Scientist: The target is a DUF6140 family protein from Bacteroidales, possibly just one domain of it: MALFKVSVIRSYRGPSVVIEPGMSVQVSQFQLIDPVCFNGGQSVQDAFMRIYGIDLKKAGLLNVAYLRSERIG

The starting antibody Fv, numbered sequentially along each chain, is: VH: QVQLVESGPEMRKPGESLKISCKTSGYNFKFYFMAWVRQLPGKGLQWMGIINPEEGDTRYHPSVQGHVTMSTDSSLTTAYLQWSSLKASDTGIYYCARDYNTFSYYSALESWGQGTLVTVSS VL: DIQLTQSPDSLAVSLGERATINCKSSQSVYSSSYNMNLLAWYQHKSGQPPKLLFFWDNIRYSGVSDRFSGSGSGTDFTLTIDNLQAEDVALYYCQHGLTLPSNFGQGTKLEIK

Modelled complex:
């Protein structure tokens, strides 16, 4: 089981969504595959919704241009 | 702060052995792949290979396969590049570089050592 | 193996003008897993280690000036430097990250005219 920190690396300011560097979530998975790309990024989507109330998929932000995953465990 | 500090310049004769080092700090050594990149006289950058410190797996460019060995020591957070028998054509600058991530094999080299000059001549 | 060919091999551009460097790959560097082209750009100044400028589909690395921009897709990629400054004199390299070996282009030397 690997633990990943998924962080915002680029600001976005939209009509209903704002993200900025410094925002992050943690997700666990067995696969050493980028959580942003694994299973459509669902774990990352769910974590940002839970922690920040942000729907990354709807905003078009669930991708590696805005999010960097780093293994921390 | 991520740092990669390579060992100093080396002078050797053809047929001699050499092991150069890349001491790292500021990150979890085992989670990031380490690449070696060289620049031979009058040439551009050449990717030599990559090592996964967690598993010890290595992949070499065909032009150096069987000629160099990459290794790591996780307790010292150090990567190594080694020749058992140097050739004059090995003269050049050797960089260690940490990959951007650890996901499968792909490369974008985020952090670089300062380079080790290796001179091999009679 | 994927080969990268840069053009031109060298160029000279006046201060304040635009420099354009091209990189062509022998086959696509597109990753369906990332839905991105896995191409990076580096700056290599004399006496210094190489420096990452861009990775993948034109993601600017932290601390890289907005005067630099990347573009392209498939097999054809471009690095553009606007408002050229003296500090931009360097060798520039593209590199792919799709497969191993992760080859570099042959390099492009940028000078002030």
């Amino acid at each position: 089981m690997a633990l990943f920190k998924v962080s915002v690396i680029r600001s976005y300011r939209g009509p209903s969504v704002v993200i900025e560097p410094g925002m992050s979530v943690q997700v666990s998975q067995f696969q050493l595959i980028d959580p942003v790309c694994f299973n459509g990024g669902q774990s990352v989507q769910d974590a940002f919704m839970r922690i920040y109330g942000i729907d990354l998929k709807k905003a078009g932000l669930l991708n590696v241009a805005y999010l960097r995953s780093e293994r921390i465990g | 702060q991520v740092q990669l500090v390579e060992s100093g310049p080396e002078m050797r004769k053809p047929g001699e052995s050499l092991k150069i080092s890349c001491k790292t700090s500021g990150y979890n050594f085992k989670f990031y792949f380490m690449a070696w990149v060289r620049q031979l006289p009058g040439k551009g950058l050449q990717w030599m290979g990559i090592i996964n410190p967690e598993e010890g797996d290595t992949r070499y460019h065909p032009s150096v396969q069987g000629h160099v060995t990459m290794s790591t020591d996780s307790s010292l957070t150090t990567a190594y590049l080694q020749w058992s028998s140097l050739k004059a054509s090995d003269t050049g600058i050797y960089y260690c570089a940490r990959d951007y991530n650890t996901f499968s094999y792909y490369s974008a080299l985020e952090s670089w050592g300062q380079g080790t000059l290796v001179t091999v001549s009679s | 193996d994927i080969q990268l060919t840069q053009s031109p091999d060298s160029l000279a551009v006046s201060l304040g003008e635009r420099a354009t460097i091209n990189c062509k790959s022998s086959q696509s560097v597109y990753s369906s897993s990332y839905n991105m082209n896995l191409l990076a750009w580096y700056q290599h100044k004399s006496g210094q280690p190489p420096k990452l400028l861009f990775f993948w589909d034109n993601i600017r690395y932290s601390g890289v000036s907005d005067r630099f921009s990347g573009s392209g897709s498939g097999t054809d990629f471009t690095l553009t430097i606007d408002n050229l400054q003296a500090e931009d004199v360097a060798l520039y390299y593209c590199q792919h990250g799709l497969t191993l070996p992760s080859n570099f282009g042959q390099g492009t030397k940028l000078e002030i005219k």

Colleague: The structures and binding changes here are all computed predictions, not experimental observations.

Scientist: What happens with VH Phe103 to Lys, VH Glu110 to Trp and VL Arg60 to Glu together?

Colleague: Predicted affinity falls, and the pose shifts. In CDR-H3, Phe103 nestles against target Phe4, Ile33, Asp34, Pro35 and Ser69, whereas Lys gives that up and sits near the like-charged target Arg71. Trp110 still touches target Arg68, but without the glutamate's salt bridge. VL Glu60 gains a salt bridge to target Arg10, apparently too little to compensate.

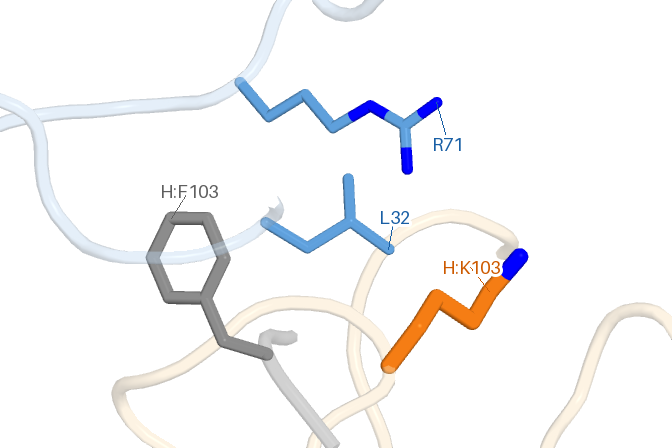
VH Phe103 to Lys near target Leu32 and Arg71, with the old binder laid onto the new pose, the old side chain gray, the new one orange and target residues blue. Only one of the repeated predictions is pictured each time, with dashes for its possible hydrogen bonds; the text counts only contacts that most of the models share.

Scientist: And VH Tyr32 to Leu, in CDR-H1?

Colleague: That lowers predicted affinity. The tyrosine hydrogen-bonds to target Glu70, while leucine has no polar group to offer and finds no lasting contact. Across the interface, VL Trp56 also loses touch with target Val64.

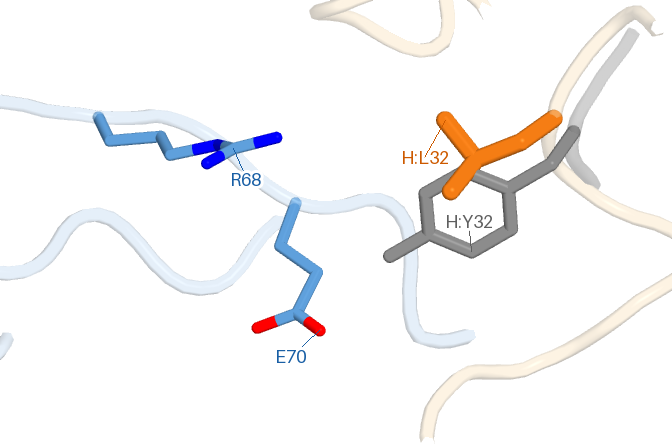
VH Tyr32 to Leu, with target Arg68 and Glu70.

Scientist: What about VH Glu110 to Gln?

Colleague: Predicted affinity falls sharply. Glu110, in CDR-H3, forms a salt bridge with target Arg68, and with Gln the complex cannot be modelled reliably. Glutamine is nearly the same shape, so charge is probably what matters, especially as the positive VH Arg98 also lies close to that target arginine.

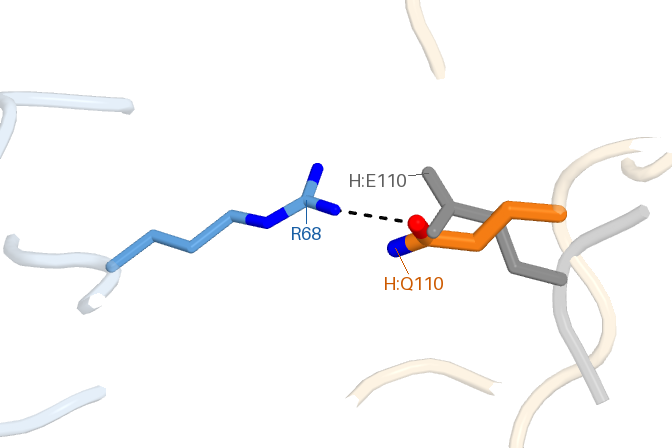
VH Glu110 to Gln, beside target Arg68.

Scientist: Suppose we pair VH Thr102 to Gln with VL Ser33 to Met.

Colleague: Predicted affinity rises, making this the baseline. Thr102 in CDR-H3 has no consistent contact, but the longer Gln lies against target Glu70 and Arg71 and hydrogen-bonds to the Arg71 backbone. In CDR-L1, Met33 rests on target Cys37, which the serine only grazes. Extra reach plausibly helps at both sites, though their contributions can't be separated.

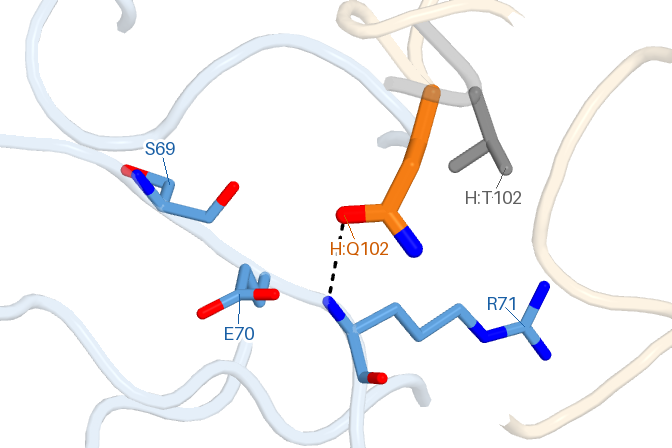
VH Thr102 to Gln, with target Ser69, Glu70 and Arg71.

Scientist: How does VH Glu54 to Asp compare with that baseline?

Colleague: Its predicted affinity is lower. Glu54 in CDR-H2 forms a salt bridge with target Arg71, and Asp makes no stable contact. The charge is the same, so the side chain, one carbon shorter, probably just fails to reach.

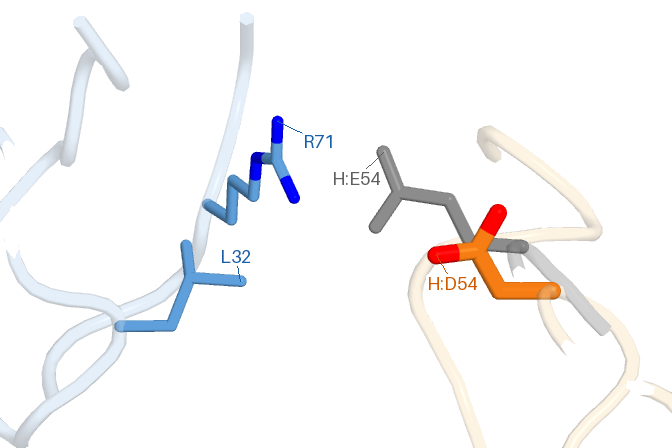
VH Glu54 to Asp, with target Leu32 and Arg71.

Scientist: And VH Gln102 to Trp?

Colleague: There is a large fall in predicted affinity. Gln fits along the target strand at Glu70 and Arg71, but Trp yields no trustworthy pose. A bulky, rigid ring may be unable to reproduce the slender amide's hydrogen bond to the backbone.

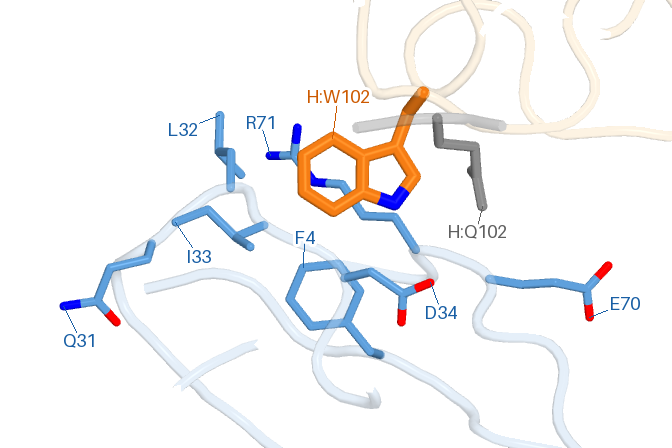
VH Gln102 to Trp, with target Phe4, Leu32, Glu70, Arg71 and neighbors.

Scientist: Take VH Asn52 to Asp, VH Gln102 to Arg and VL Tyr34 to Leu.

Colleague: Predicted affinity drops steeply, and the binder's placement becomes uncertain. Asn52 in CDR-H2 has no regular contact to lose. Arg102 would bring positive charge toward target Arg71, and Leu34 removes a CDR-L1 ring that covers target Asp34, Cys37 and Val64. Either could hurt, but no single change can be blamed.

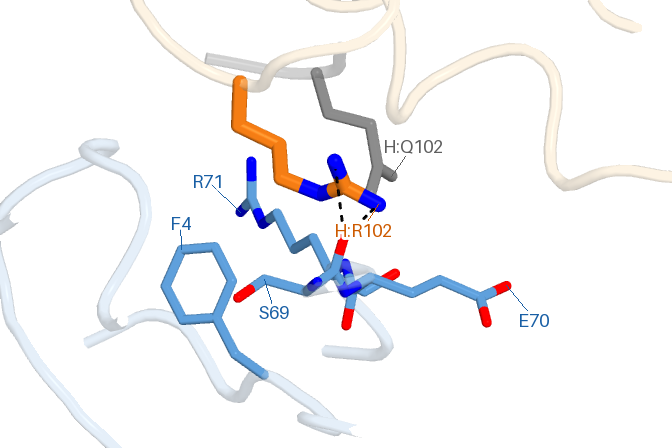
VH Gln102 to Arg, with target Phe4, Ser69, Glu70 and Arg71.

Scientist: What does VH Tyr32 to Phe do?

Colleague: It brings a large fall in predicted affinity. Only the hydroxyl is removed, yet the hydrogen bond to target Glu70 goes, and the ring merely brushes target Arg68 and Glu70. Together with the leucine variant, this suggests the hydroxyl is what counts. The contacts don't explain why Phe fares worse than Leu.

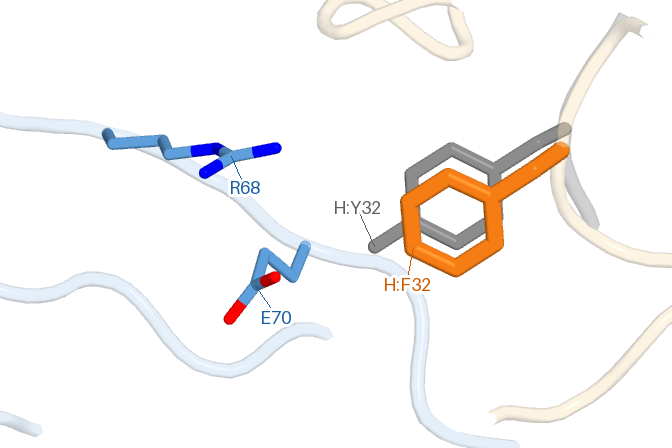
VH Tyr32 to Phe, with target Arg68 and Glu70.

Scientist: How about VH Tyr32 to Val, VH Phe103 to Lys and VL Tyr34 to Ile?

Colleague: Predicted affinity falls a long way, with no dependable model of the complex. These changes remove the hydroxyl that bonds to target Glu70, the ring on the largely hydrophobic patch around target Phe4, Leu32 and Ile33, and the ring over target Cys37 and Val64. The losses may well add up.

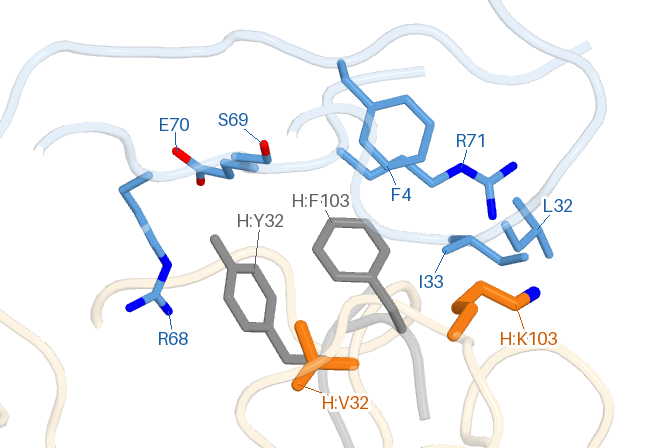
VH Phe103 to Lys and VH Tyr32 to Val, with target Phe4, Ile33, Glu70, Arg71 and neighbors.

Scientist: And VH Glu54 to Asp, VH Phe103 to Val and VH Glu110 to Pro?

Colleague: A steep fall in predicted affinity follows, and the pose is unresolved. The glutamates pair with target Arg71 and Arg68, but Asp54 already falls short on its own and proline has no charge. Valine stays hydrophobic, though it probably covers less of the patch than Phe103.

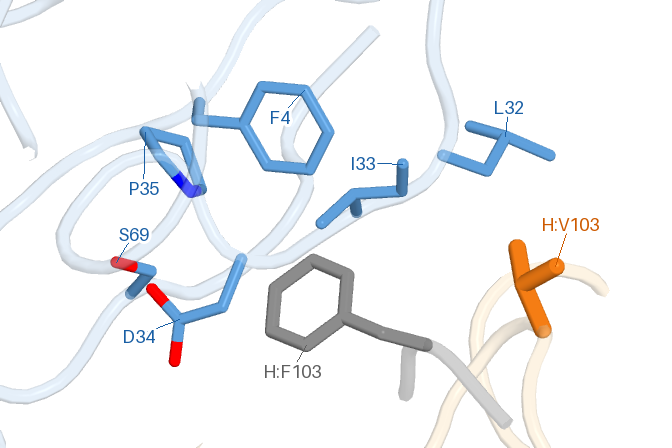
VH Phe103 to Val, with the variant laid onto the earlier design's pose, near target Phe4, Leu32, Ile33 and Pro35.

Scientist: What if VL Tyr34 to Arg comes with VL Ile59 to Met?

Colleague: Predicted affinity is much lower, and no convincing pose emerges. Arginine might seem a good partner for target Asp34, but the tyrosine also covers the nonpolar target Cys37 and Val64, which may suit a charge poorly. Ile59 in CDR-L2 sits against target Ala65, so its replacement could contribute too.

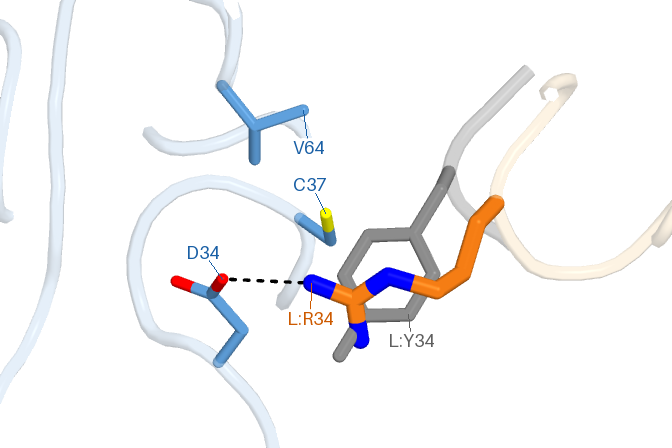
VL Tyr34 to Arg, with target Asp34, Cys37 and Val64.

Scientist: What about VL Leu100 to Thr, in CDR-L3?

Colleague: Predicted affinity rises, and Thr100 joins the baseline. Neither residue keeps up a contact with the target, so the contacts don't account for the gain. An indirect effect on the loops is possible.

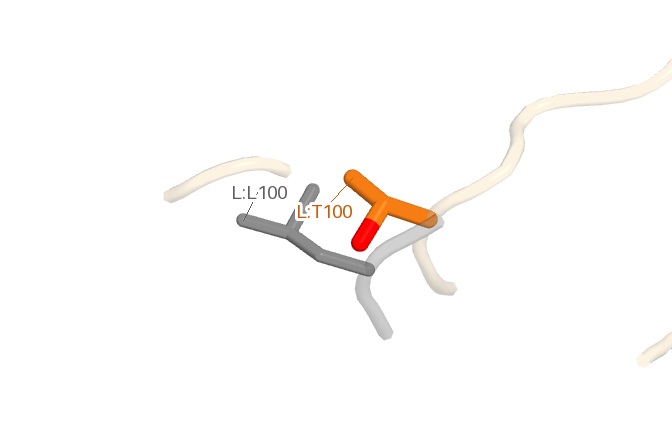
VL Leu100 to Thr, with no target residue near enough to draw.

Scientist: Now VH Asp99 to Asn, VH Asn101 to Asp and VL Asp57 to Ala?

Colleague: Together they raise predicted affinity, so all three are kept. None of the old residues, in CDR-H3 and CDR-L2, engages the target consistently, and neither does Asn99 or Ala57. Asp101 even comes near target Asp34, normally an unfavorable pairing. However, VL Trp56 recovers its contact with target Val64, which may help. Which change is responsible is unclear.

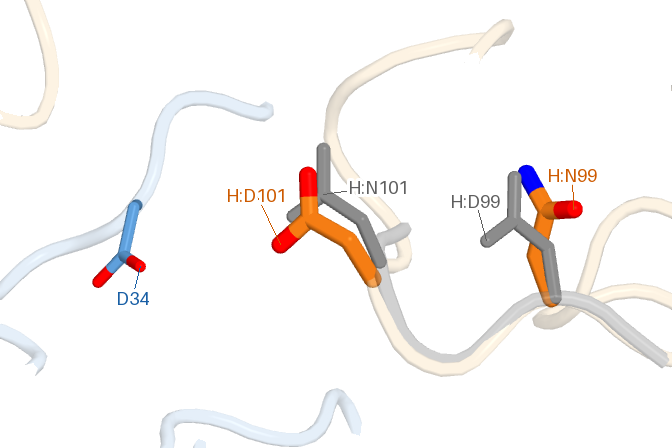
VH Asn101 to Asp and VH Asp99 to Asn, with target Asp34.

Scientist: Consider VH Tyr32 to His, VH Phe103 to Tyr and VL Phe55 to Glu.

Colleague: Predicted affinity falls heavily. His32, though polar, doesn't keep the bond to target Glu70. Tyr103 holds on to target Phe4, Leu32, Ile33 and Asp34 but loses Pro35 and Ser69. In the framework, Glu55 gives up a faint contact with target Ile9. VL Tyr34 and Met36 also lose target Val64 and Ala65 respectively, and moving VH Asp101 away from target Asp34 evidently doesn't make up for all this.

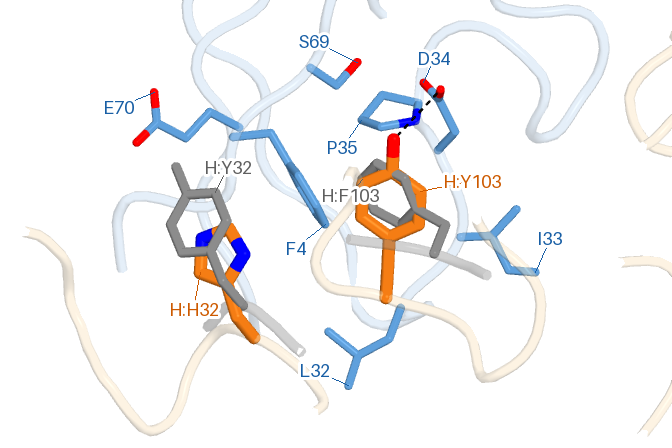
VH Phe103 to Tyr and VH Tyr32 to His, with target Phe4, Ile33, Pro35, Glu70 and neighbors.

Scientist: And VH Asn28 to Phe, VH Gln102 to Asp and VL Met36 to Phe?

Colleague: They cause a large fall in predicted affinity. Phe28 in CDR-H1 gains a contact with target Ile72, but the shorter Asp102 hardly reaches target Arg71 and loses the backbone hydrogen bond, so opposite charge alone seems insufficient there. Phe36 in CDR-L1 keeps target Val64 but loses Ala65. VH Tyr32 also lets go of target Glu70, and VL Tyr34 of target Val64, although VH Asp101 moves clear of target Asp34.

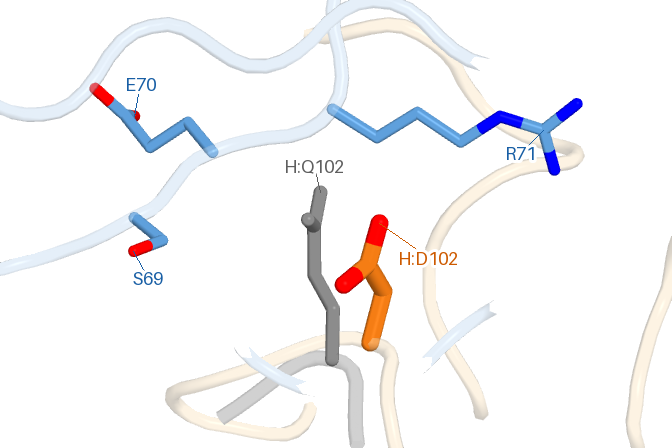
VH Gln102 to Asp, with target Ser69, Glu70 and Arg71.

Scientist: What does VH Tyr106 to Ser give?

Colleague: A rise in predicted affinity, and a new baseline. This CDR-H3 position has no persistent target contact before or after, but VH Asp101 no longer sits close to target Asp34. Perhaps the smaller residue lets the loop relax and eases that repulsion.

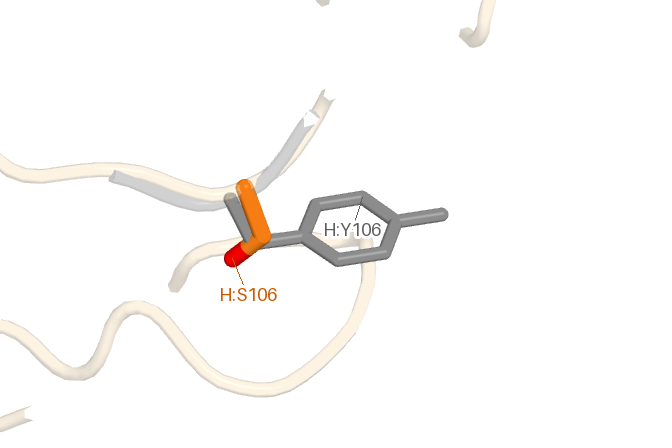
VH Tyr106 to Ser, with no target residue in drawing range.

Scientist: And VH Asn28 to Thr?

Colleague: Predicted affinity is essentially unchanged, so Asn28 stays. Neither small polar side chain holds a contact with the target, which fits the lack of effect.

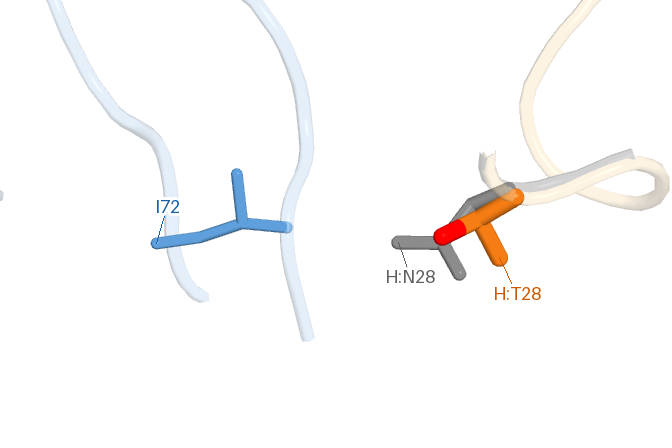
VH Asn28 to Thr, with target Ile72.

Scientist: How do VH Phe103 to Tyr and VL Tyr34 to Gln fare?

Colleague: Predicted affinity falls markedly. Tyr103 adds a hydrogen bond to the backbone of target Ser69, but again loses target Pro35. Gln34 only skims target Cys37 and Val64 and no longer meets target Asp34. The new bond apparently can't repay the lost packing, though neither change is isolated.

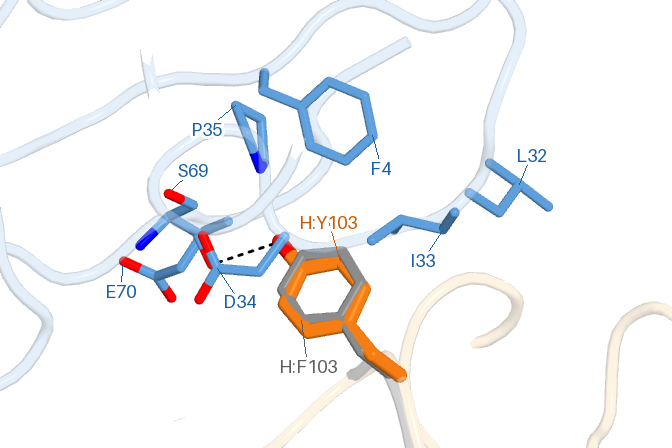
VH Phe103 to Tyr, with target Phe4, Ile33, Pro35, Ser69 and neighbors.

Scientist: Which design comes out best overall?

Colleague: The baseline carrying VH Asn99, Asp101, Gln102 and Ser106, with VL Met33, Ala57 and Thr100. Its predicted affinity is far above the start's, and its interface is modelled with confidence: VH: QVQLVESGPEMRKPGESLKISCKTSGYNFKFYFMAWVRQLPGKGLQWMGIINPEEGDTRYHPSVQGHVTMSTDSSLTTAYLQWSSLKASDTGIYYCARNYDQFSYSSALESWGQGTLVTVSS VL: DIQLTQSPDSLAVSLGERATINCKSSQSVYSSMYNMNLLAWYQHKSGQPPKLLFFWANIRYSGVSDRFSGSGSGTDFTLTIDNLQAEDVALYYCQHGLTTPSNFGQGTKLEIK

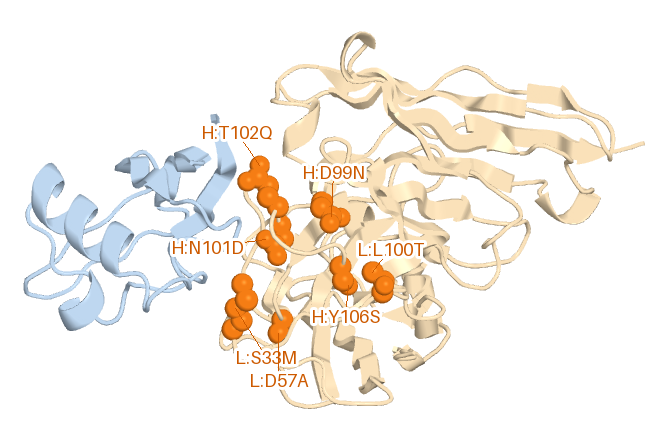
The whole final complex, with the target pale blue, the binder pale orange and side chains that differ from the start as orange spheres.

Scientist: So what does this target want from a binder?

Colleague: The predictions favor precise polar partners along the target strand from Arg68 to Arg71: VH Glu110 for Arg68, the VH Tyr32 hydroxyl for Glu70, full-length VH Glu54 for Arg71, and VH Gln102 for the Arg71 backbone. VH Phe31 and Tyr100 also lie along this strand, though neither is varied.

They also favor rings on the neighboring surfaces, with VH Phe103 on target Phe4 and Leu32 to Pro35, and VL Tyr34 over target Asp34, Cys37 and Val64. Every variant replacing either does worse, but always with other changes present. The nonpolar VL Met33, Met36, Trp56 and Ile59 complete the cover of target Cys37, Val64 and Ala65.

The predictions argue against neutralizing or shortening the glutamates, removing the VH Tyr32 hydroxyl, or putting bulk or charge at VH position 102. Even conservative changes are costly at these polar contacts, while smaller residues away from the target, VL Thr100 and VH Ser106, raise predicted affinity.